# Side-chain replacements in a minibinder against Cmr5

The target was Cmr5, a protein associated with the CRISPR type III-B/RAMP module, from a Thorarchaeota archaeon. Its binding site was a largely helical surface, with nonpolar side chains bordered by polar and acidic ones.

Target sequence: MNDTGLAQIGDTLVNLCYSVAKSLTIGKMVGEKVRDSVLAKAIRSNPIYGQIGRRTDAGAAGDAYEAIMAYLWLTGQTTIEEIITILRGNLVIDDRTSRKREAEAAALAFQKLLETMASRLPKESQ

Starting binder, 87 residues: GIEEKMERLEELLKSSEGEDEAFMAFVRFVLDILAEIYSSSSSSDPETRRLILAALKAKLREERNDFGSPEAREMVQLLLEIASELQ

Here is the predicted structure of the unmutated complex.
Amino acid sequence: MNDTGLAQIGDTLVNLCYSVAKSLTIGKMVGEKVRDSVLAKAIRSNPIYGQIGRRTDAGAAGDAYEAIMAYLWLTGQTTIEEIITILRGNLVIDDRTSRKREAEAAALAFQKLLETMASRLPKESQ
Amino acid sequence: GIEEKMERLEELLKSSEGEDEAFMAFVRFVLDILAEIYSSSSSSDPETRRLILAALKAKLREERNDFGSPEAREMVQLLLEIASELQ
Repeated sequence: MNDTGLAQIGDTLVNLCYSVAKSLTIGKMVGEKVRDSVLAKAIRSNPIYGQIGRRTDAGAAGDAYEAIMAYLWLTGQTTIEEIITILRGNLVIDDRTSRKREAEAAALAFQKLLETMASRLPKESQ
Repeated sequence: GIEEKMERLEELLKSSEGEDEAFMAFVRFVLDILAEIYSSSSSSDPETRRLILAALKAKLREERNDFGSPEAREMVQLLLEIASELQ
């Protein structure tokens, strides 16, 4: 599977997990797509982003986030339930939260998810 | 049972040469999640599991609106049945 394929799987994975985490948090069922800008903000805050090559636009950075999550999930290093639990535990919103404030809260939740996951990635040999 | 339906899905995934690559990846994605739920036994949070299954069923129903082969329709139907039996 190439990096583009990992990002495509990761996009679906991230959207599912966020939708479930948000539904649990606000107490009603919702379906959501996570904005590329949210994921880009989350990964740019993590030192791992420098290690995997810097990206200059939100689409490329978001794809990198998605590929990381797909890799970890497909290799058995995380589960759907673990991802949802971490997102739910860090998503500070309610059903009255504006879209703008929600995007900010989501970015922080995804930042925390990546902080948990980054150490599980294989290190490059030097 | 669920195991028999998962086995049938694996057979269909291996034998369906003419299907769209994106569709086949989606079927594999859903099957892998359902297998994870099936194998995790009683330790999962029931509300989280319910919402995962509900979200998967909603997405599968959207894919059913596509004009597809009999094999593609069977794969979607089997996934829906497994999801319903896990609830």

All structures and binding effects described here were computed, so however reasonable they look, they remain unmeasured predictions.

In the starting model, the binder's second helix lay against target residues including Thr12, Trp73 and Ile80. Its third helix covered target Leu16, Val20, Leu24 and Ile84, and the loop between the two reached target Glu81. Each variant was made from, and compared with, the best design so far, called the template.

## Asp45Lys

Replacing binder Asp45 with lysine gave a predicted loss. In the template, this loop residue hydrogen-bonded through its backbone to target Glu81. A positive charge might seem a natural partner for that glutamate, but the variant had no reliable docked arrangement, so the cause of the loss remained unclear.

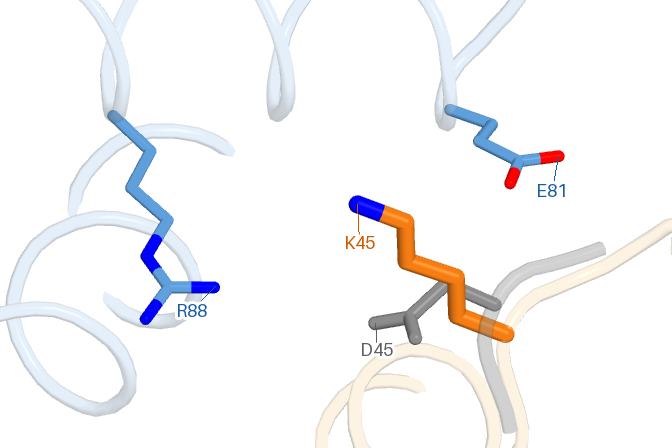
Asp45Lys near target Glu81 and Arg88, with the old side chain in gray, the new one in orange and target residues in blue. Only one of the repeated predictions is pictured each time, with dashes for its possible hydrogen bonds; a bond that most other predictions lack is treated as absent in the text.

## Glu36Asp

The Glu36Asp variant ranked lower. From the second helix, binder Glu36 had hydrogen-bonded to target Trp73 and the backbone of Ile80, while resting against Thr79 and Ile80. Aspartate keeps the charge but is one carbon shorter, and may have been unable to span these partners. The variant could not be placed with confidence.

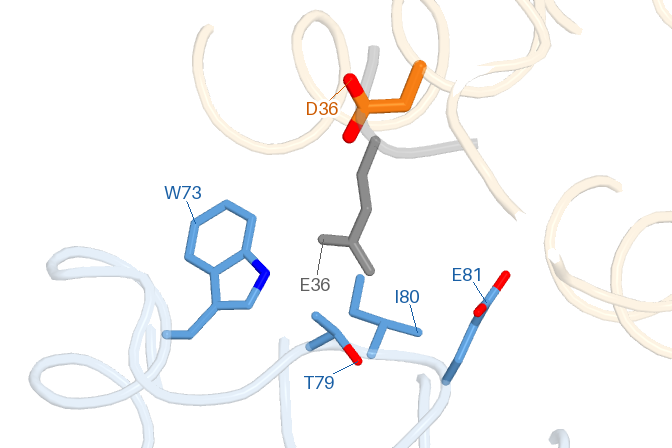
Glu36Asp beside target Trp73, Thr79, Ile80 and Glu81.

## Ser44Tyr and Ala54Gly

Together, Ser44Tyr and Ala54Gly had a negative predicted effect. Binder Ser44 had offered a hydrogen bond from the loop to target Glu81, and Ala54 in the third helix had touched target Met29. One replacement added a bulky ring and the other removed a methyl group. The resulting complex was uncertain, and the pairing left their separate effects unknown.

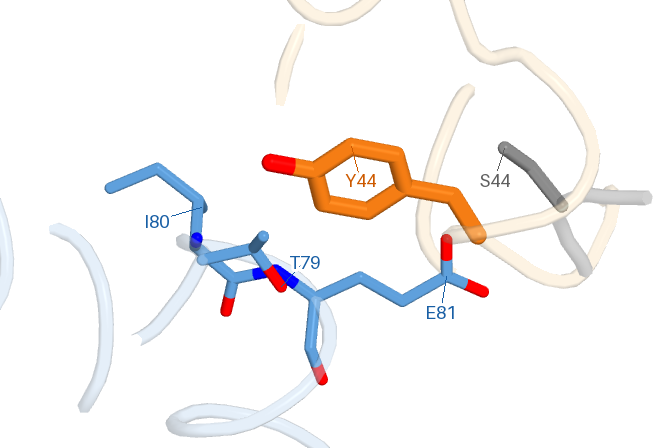
Ser44Tyr, with the variant laid onto the template's pose, near target Thr79, Ile80 and Glu81.

## Glu36Val

Valine in place of binder Glu36 ranked lower, and no dependable binding position emerged. Its short, nonpolar side chain cannot accept hydrogen bonds, so the links to target Trp73 and the Ile80 backbone were presumably forfeited.

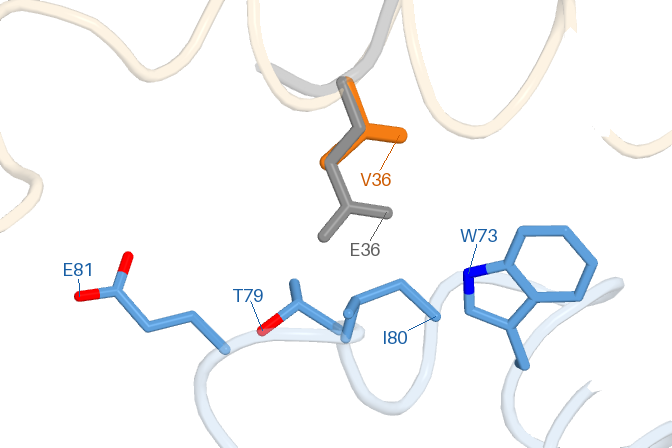
Glu36Val, superimposed on the template's pose, with target Trp73, Thr79, Ile80 and Glu81.

## Glu36Tyr

Glu36Tyr produced a predicted loss, again without a trustworthy model of the complex. Tyrosine has length and a polar tip, but a rigid ring bearing a hydroxyl probably could not reproduce the way the binder's carboxylate met target Trp73 and Ile80.

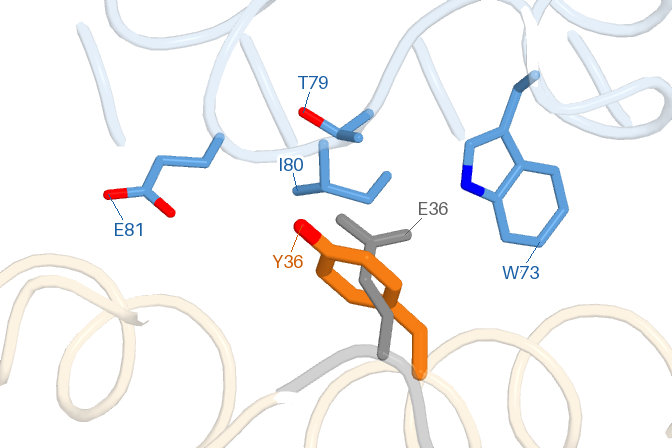
Glu36Tyr next to target Trp73, Thr79, Ile80 and Glu81.

## Glu36Ser

For Glu36Ser, the predicted effect was negative and the docking was uncertain. Serine can form hydrogen bonds, but only close to its own backbone. Taken together, the replacements at binder position 36 suggested that target Trp73 and Ile80 called for both the reach and the carboxylate of glutamate. The starting design remained the template.

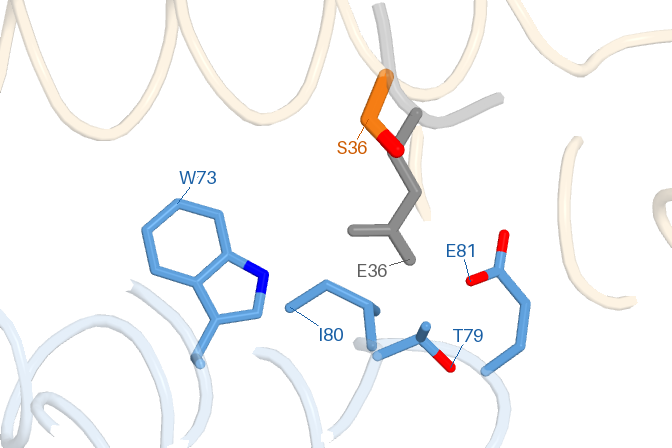
Glu36Ser with target Trp73, Thr79, Ile80 and Glu81.

## Ala25Gly

Ala25Gly, in the binder's second helix, ranked higher and became the template. Neither alanine nor glycine made a persistent contact with the target, so the contacts did not explain the result. Glycine usually destabilizes a helix, which made this gain hard to anticipate from chemistry as well.

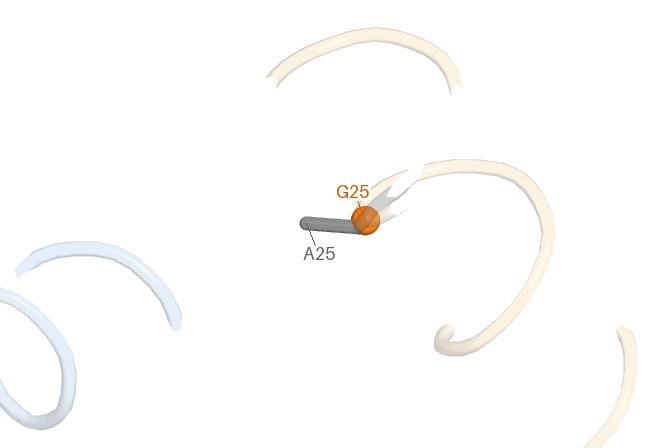
Ala25Gly, with no target residue near enough to be drawn.

## Ala54Gly

Made alone on the new template, Ala54Gly gave a predicted loss and was dropped. The methyl group of binder Ala54 had rested on target Met29, whereas glycine only grazed it. Losing that small nonpolar contact, or loosening the third helix, could account for the result.

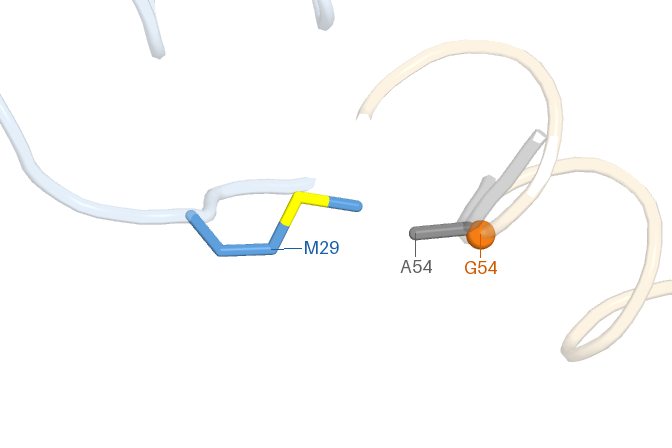
Ala54Gly beside target Met29.

## Ile52Thr

Ile52Thr brought a predicted gain and was carried forward. Binder Ile52, in the third helix, had pressed against target Val20, Ile80 and Ile84, and the smaller threonine merely brushed them. Meanwhile, binder Leu56 regained the packing against target Leu16 seen in the starting model. Less bulk at position 52 may have let the helix settle better, even though isoleucine looked the closer chemical match to this nonpolar patch.

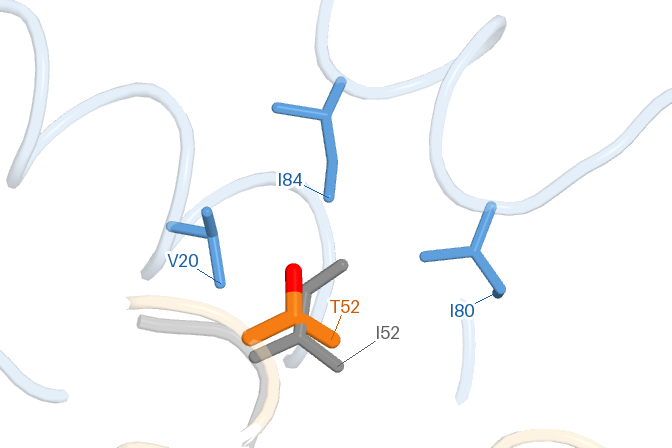
Ile52Thr facing target Val20, Ile80 and Ile84.

## Leu56Phe

A large predicted loss followed from Leu56Phe. Leucine in the binder's third helix had fitted against target Leu16, while the phenylalanine variant found no convincing placement. Both side chains are hydrophobic, so the likely difficulty was the size and flat shape of the ring.

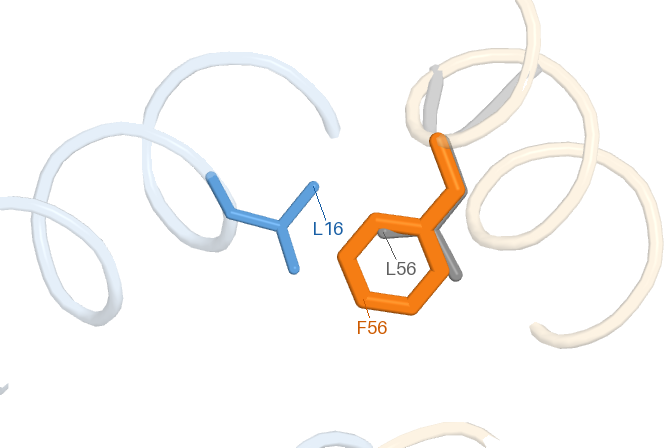
Leu56Phe next to target Leu16.

## Ile33Leu and Thr52Phe

The variant combining Ile33Leu and Thr52Phe ranked far lower. Binder Leu33 kept isoleucine's contacts with target Trp73 and Ile80, and Phe52 packed against target Leu16, Val20 and Ile80, where threonine had sat lightly. Binder Phe29 also reached target Ile9. However, binder Asp32 lost its contact with target Trp73, and Asp45 lost its backbone hydrogen bond to target Glu81.

The ring may have shifted the binder on the site, although neither replacement was tested alone.

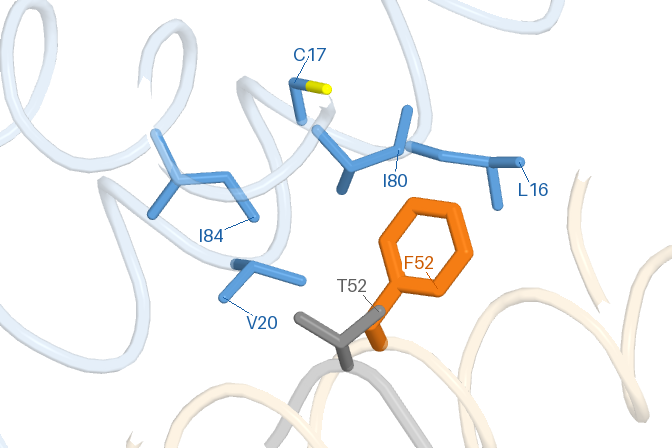
Thr52Phe among target Leu16, Cys17, Val20, Ile80 and Ile84.

## Thr48Ile

The predicted effect of Thr48Ile was positive, and this variant became the template. Near the start of the binder's third helix, threonine had touched target Ile84. Isoleucine kept that contact and extended to target Glu81, although binder Leu51 lost touch with target Ser23. The added hydrocarbon plausibly covered Ile84 and the nonpolar stem of Glu81 better than a hydroxyl could.

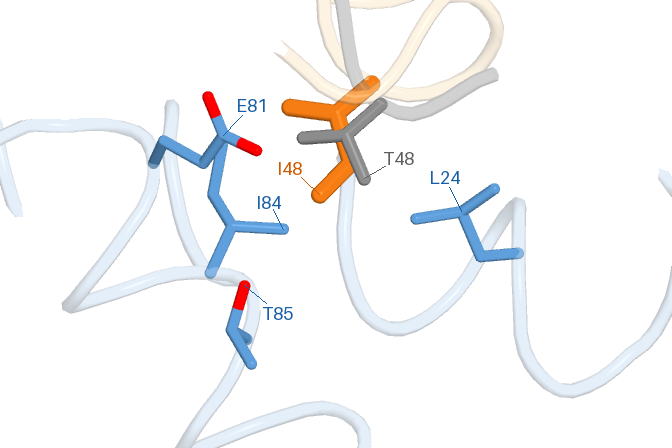
Thr48Ile near target Leu24, Glu81, Ile84 and Thr85.

## Glu36Ser and Ser44Asn

Pairing Glu36Ser with Ser44Asn caused a large predicted loss. Binder Ser36 held no lasting contact, giving up glutamate's hydrogen bonds to target Trp73 and Ile80 and its packing on Thr79 and Ile80. Binder Asn44 lacked even the faint contact that serine had with target Glu81. Glu36Ser had already ranked lower alone, making it a likely contributor, but the share due to Ser44Asn was unknown.

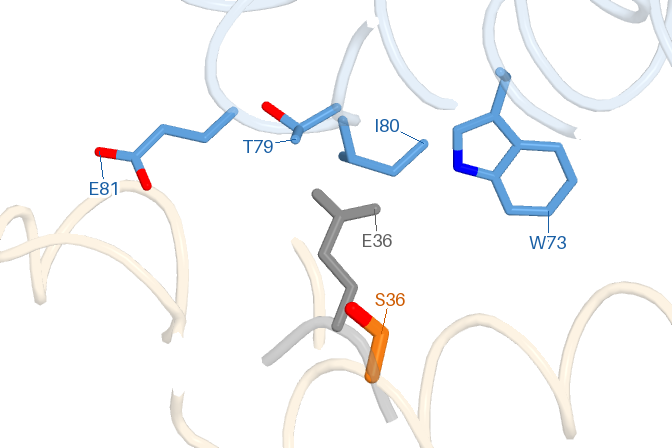
Glu36Ser alongside target Trp73, Thr79, Ile80 and Glu81.

## Asp45Gly

Asp45Gly ranked lower and was set aside. Glycine preserved the backbone hydrogen bond to target Glu81, and binder Ser44 gained a hydrogen bond to the same residue, so the contacts did not account for the loss. Since lysine had also fared worse here, aspartate may have helped to shape the binder's loop.

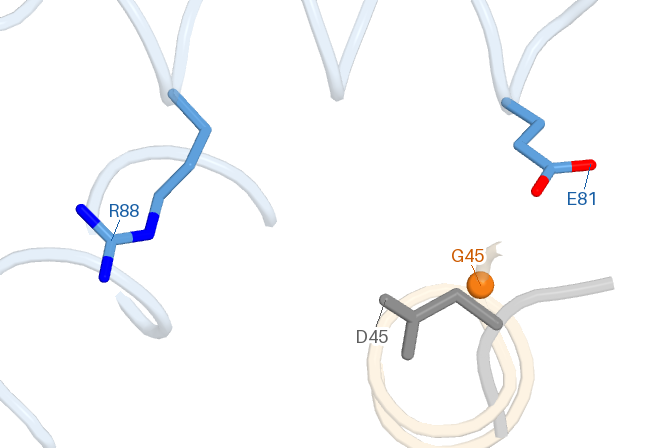
Asp45Gly near target Glu81 and Arg88.

## Thr52Val

Thr52Val left the ranking about the same, and threonine stayed. Binder Thr52 had skimmed target Leu16, Val20, Ile80 and Ile84, whereas valine packed on Val20. The two side chains are nearly equal in size, which suggested that the earlier gain over isoleucine came from reduced bulk more than from the hydroxyl.

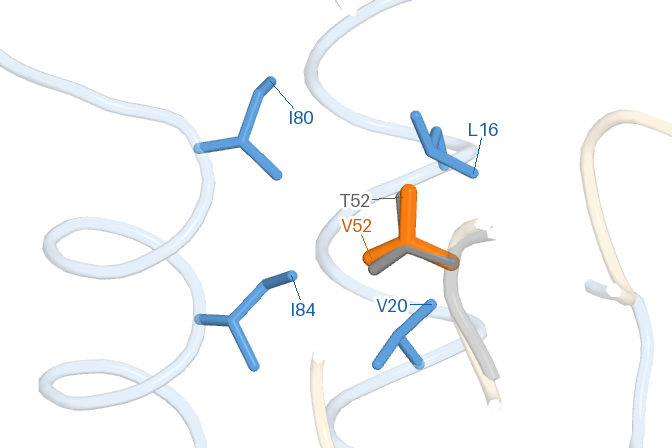
Thr52Val with target Leu16, Val20, Ile80 and Ile84.

## Phe29Ala and Ala55Ile

Phe29Ala and Ala55Ile together yielded a predicted gain, and both entered the template. In the binder's second helix, Phe29 had covered target Thr12, Leu13, Leu16 and Trp73, while the much smaller alanine lay against Ile9 and Thr12. In the third helix, Ala55 had scarcely reached target Leu16, but isoleucine engaged Leu16, Ser19, Val20 and Met29.

Other binder residues also gained contacts: Phe26 with target Thr12, Arg28 with target Ile9, and Ile33 with target Leu16. Moving bulk from one helix to the other may have seated both more evenly, but the gain could be credited only to the pair.

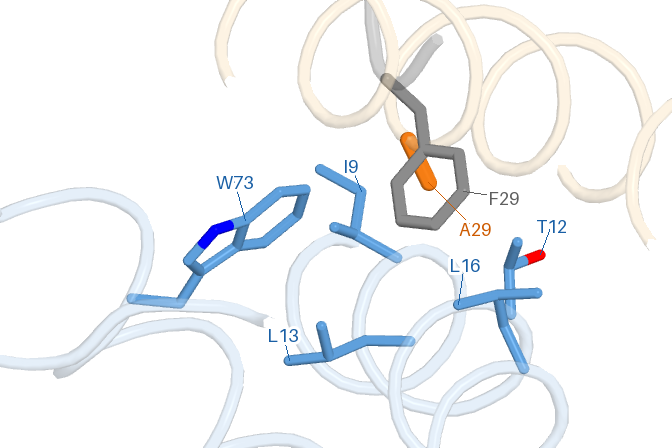
Phe29Ala beside target Ile9, Thr12, Leu13, Leu16 and Trp73.

## Glu85Leu

With Glu85Leu, the predicted effect was neutral, and the template was kept. This position in the binder's fourth helix had no stable contact with the target as either glutamate or leucine, so the added hydrophobic surface had no partner there.

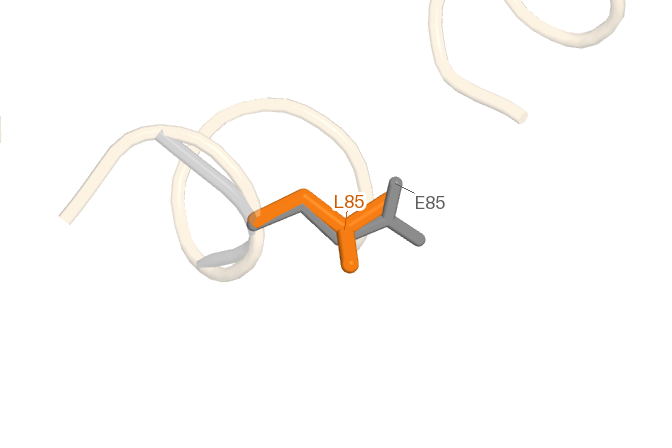
Glu85Leu, with no target residue close enough to show.

## Asp32Trp

Asp32Trp ranked about level with the template and was not adopted. Binder Asp32, in the second helix, had leaned on target Trp73, and tryptophan touched both Trp73 and Leu74. The position evidently had room for a large ring, but the wider contact brought no clear predicted benefit.

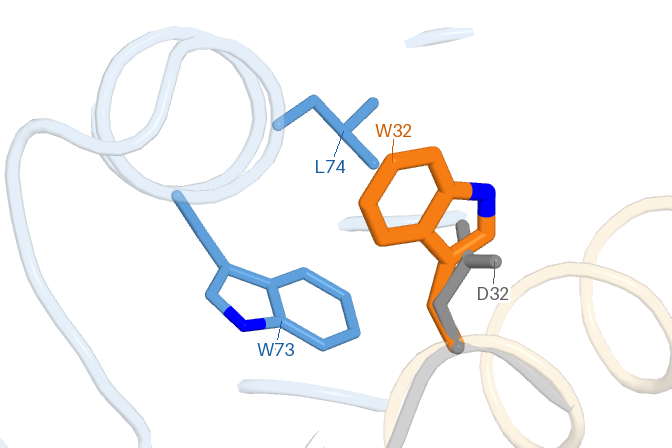
Asp32Trp against target Trp73 and Leu74.

## The resulting design

The best design carried Ala25Gly, Phe29Ala, Thr48Ile, Ile52Thr and Ala55Ile. It ranked far higher than the start, and its interface was predicted with confidence.

Final binder sequence: GIEEKMERLEELLKSSEGEDEAFMGFVRAVLDILAEIYSSSSSSDPEIRRLTLAILKAKLREERNDFGSPEAREMVQLLLEIASELQ

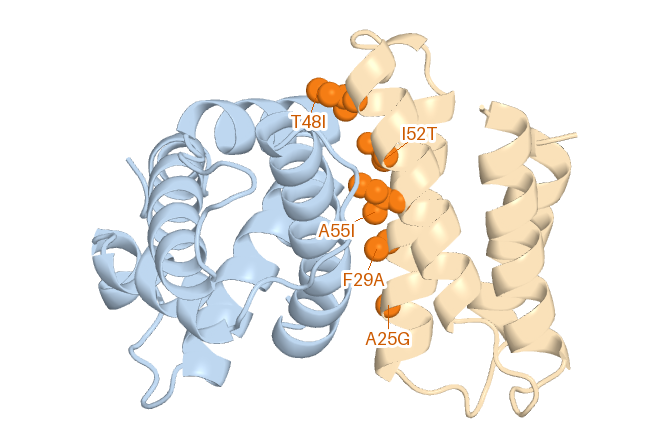
The whole final complex, with the target in pale blue, the binder in pale orange and the side chains that differ from the start as orange spheres.

## What this target wants from a binder

The predictions favored a polar anchor beside well-fitted aliphatic packing. The anchor was binder Glu36, hydrogen-bonded to target Trp73 and the Ile80 backbone, and every alternative tried there ranked lower. Nearby, binder Ile33 packed against target Leu16, Trp73 and Ile80. In the loop, binder Ser44 hydrogen-bonded to target Glu81, and Asp45 was preferred to lysine or glycine even though it ended up close to the like charge of Glu81.

Along the binder's third helix, the models favored isoleucine at 48 against target Glu81 and Ile84, a compact threonine or valine at 52, and leucine at 56 against target Leu16. Binder Leu51 and Ile55 covered the patch around target Val20 and Met29, with Ile55 supported only in combination with Ala29. Glycine was favored at binder position 25, for reasons the contacts did not reveal.

The predictions argued against replacing binder Glu36, trimming Ala54 to glycine, or putting phenylalanine at 56 and, less certainly, at 52. Extra hydrophobic surface at binder positions 32 and 85 offered no clear advantage.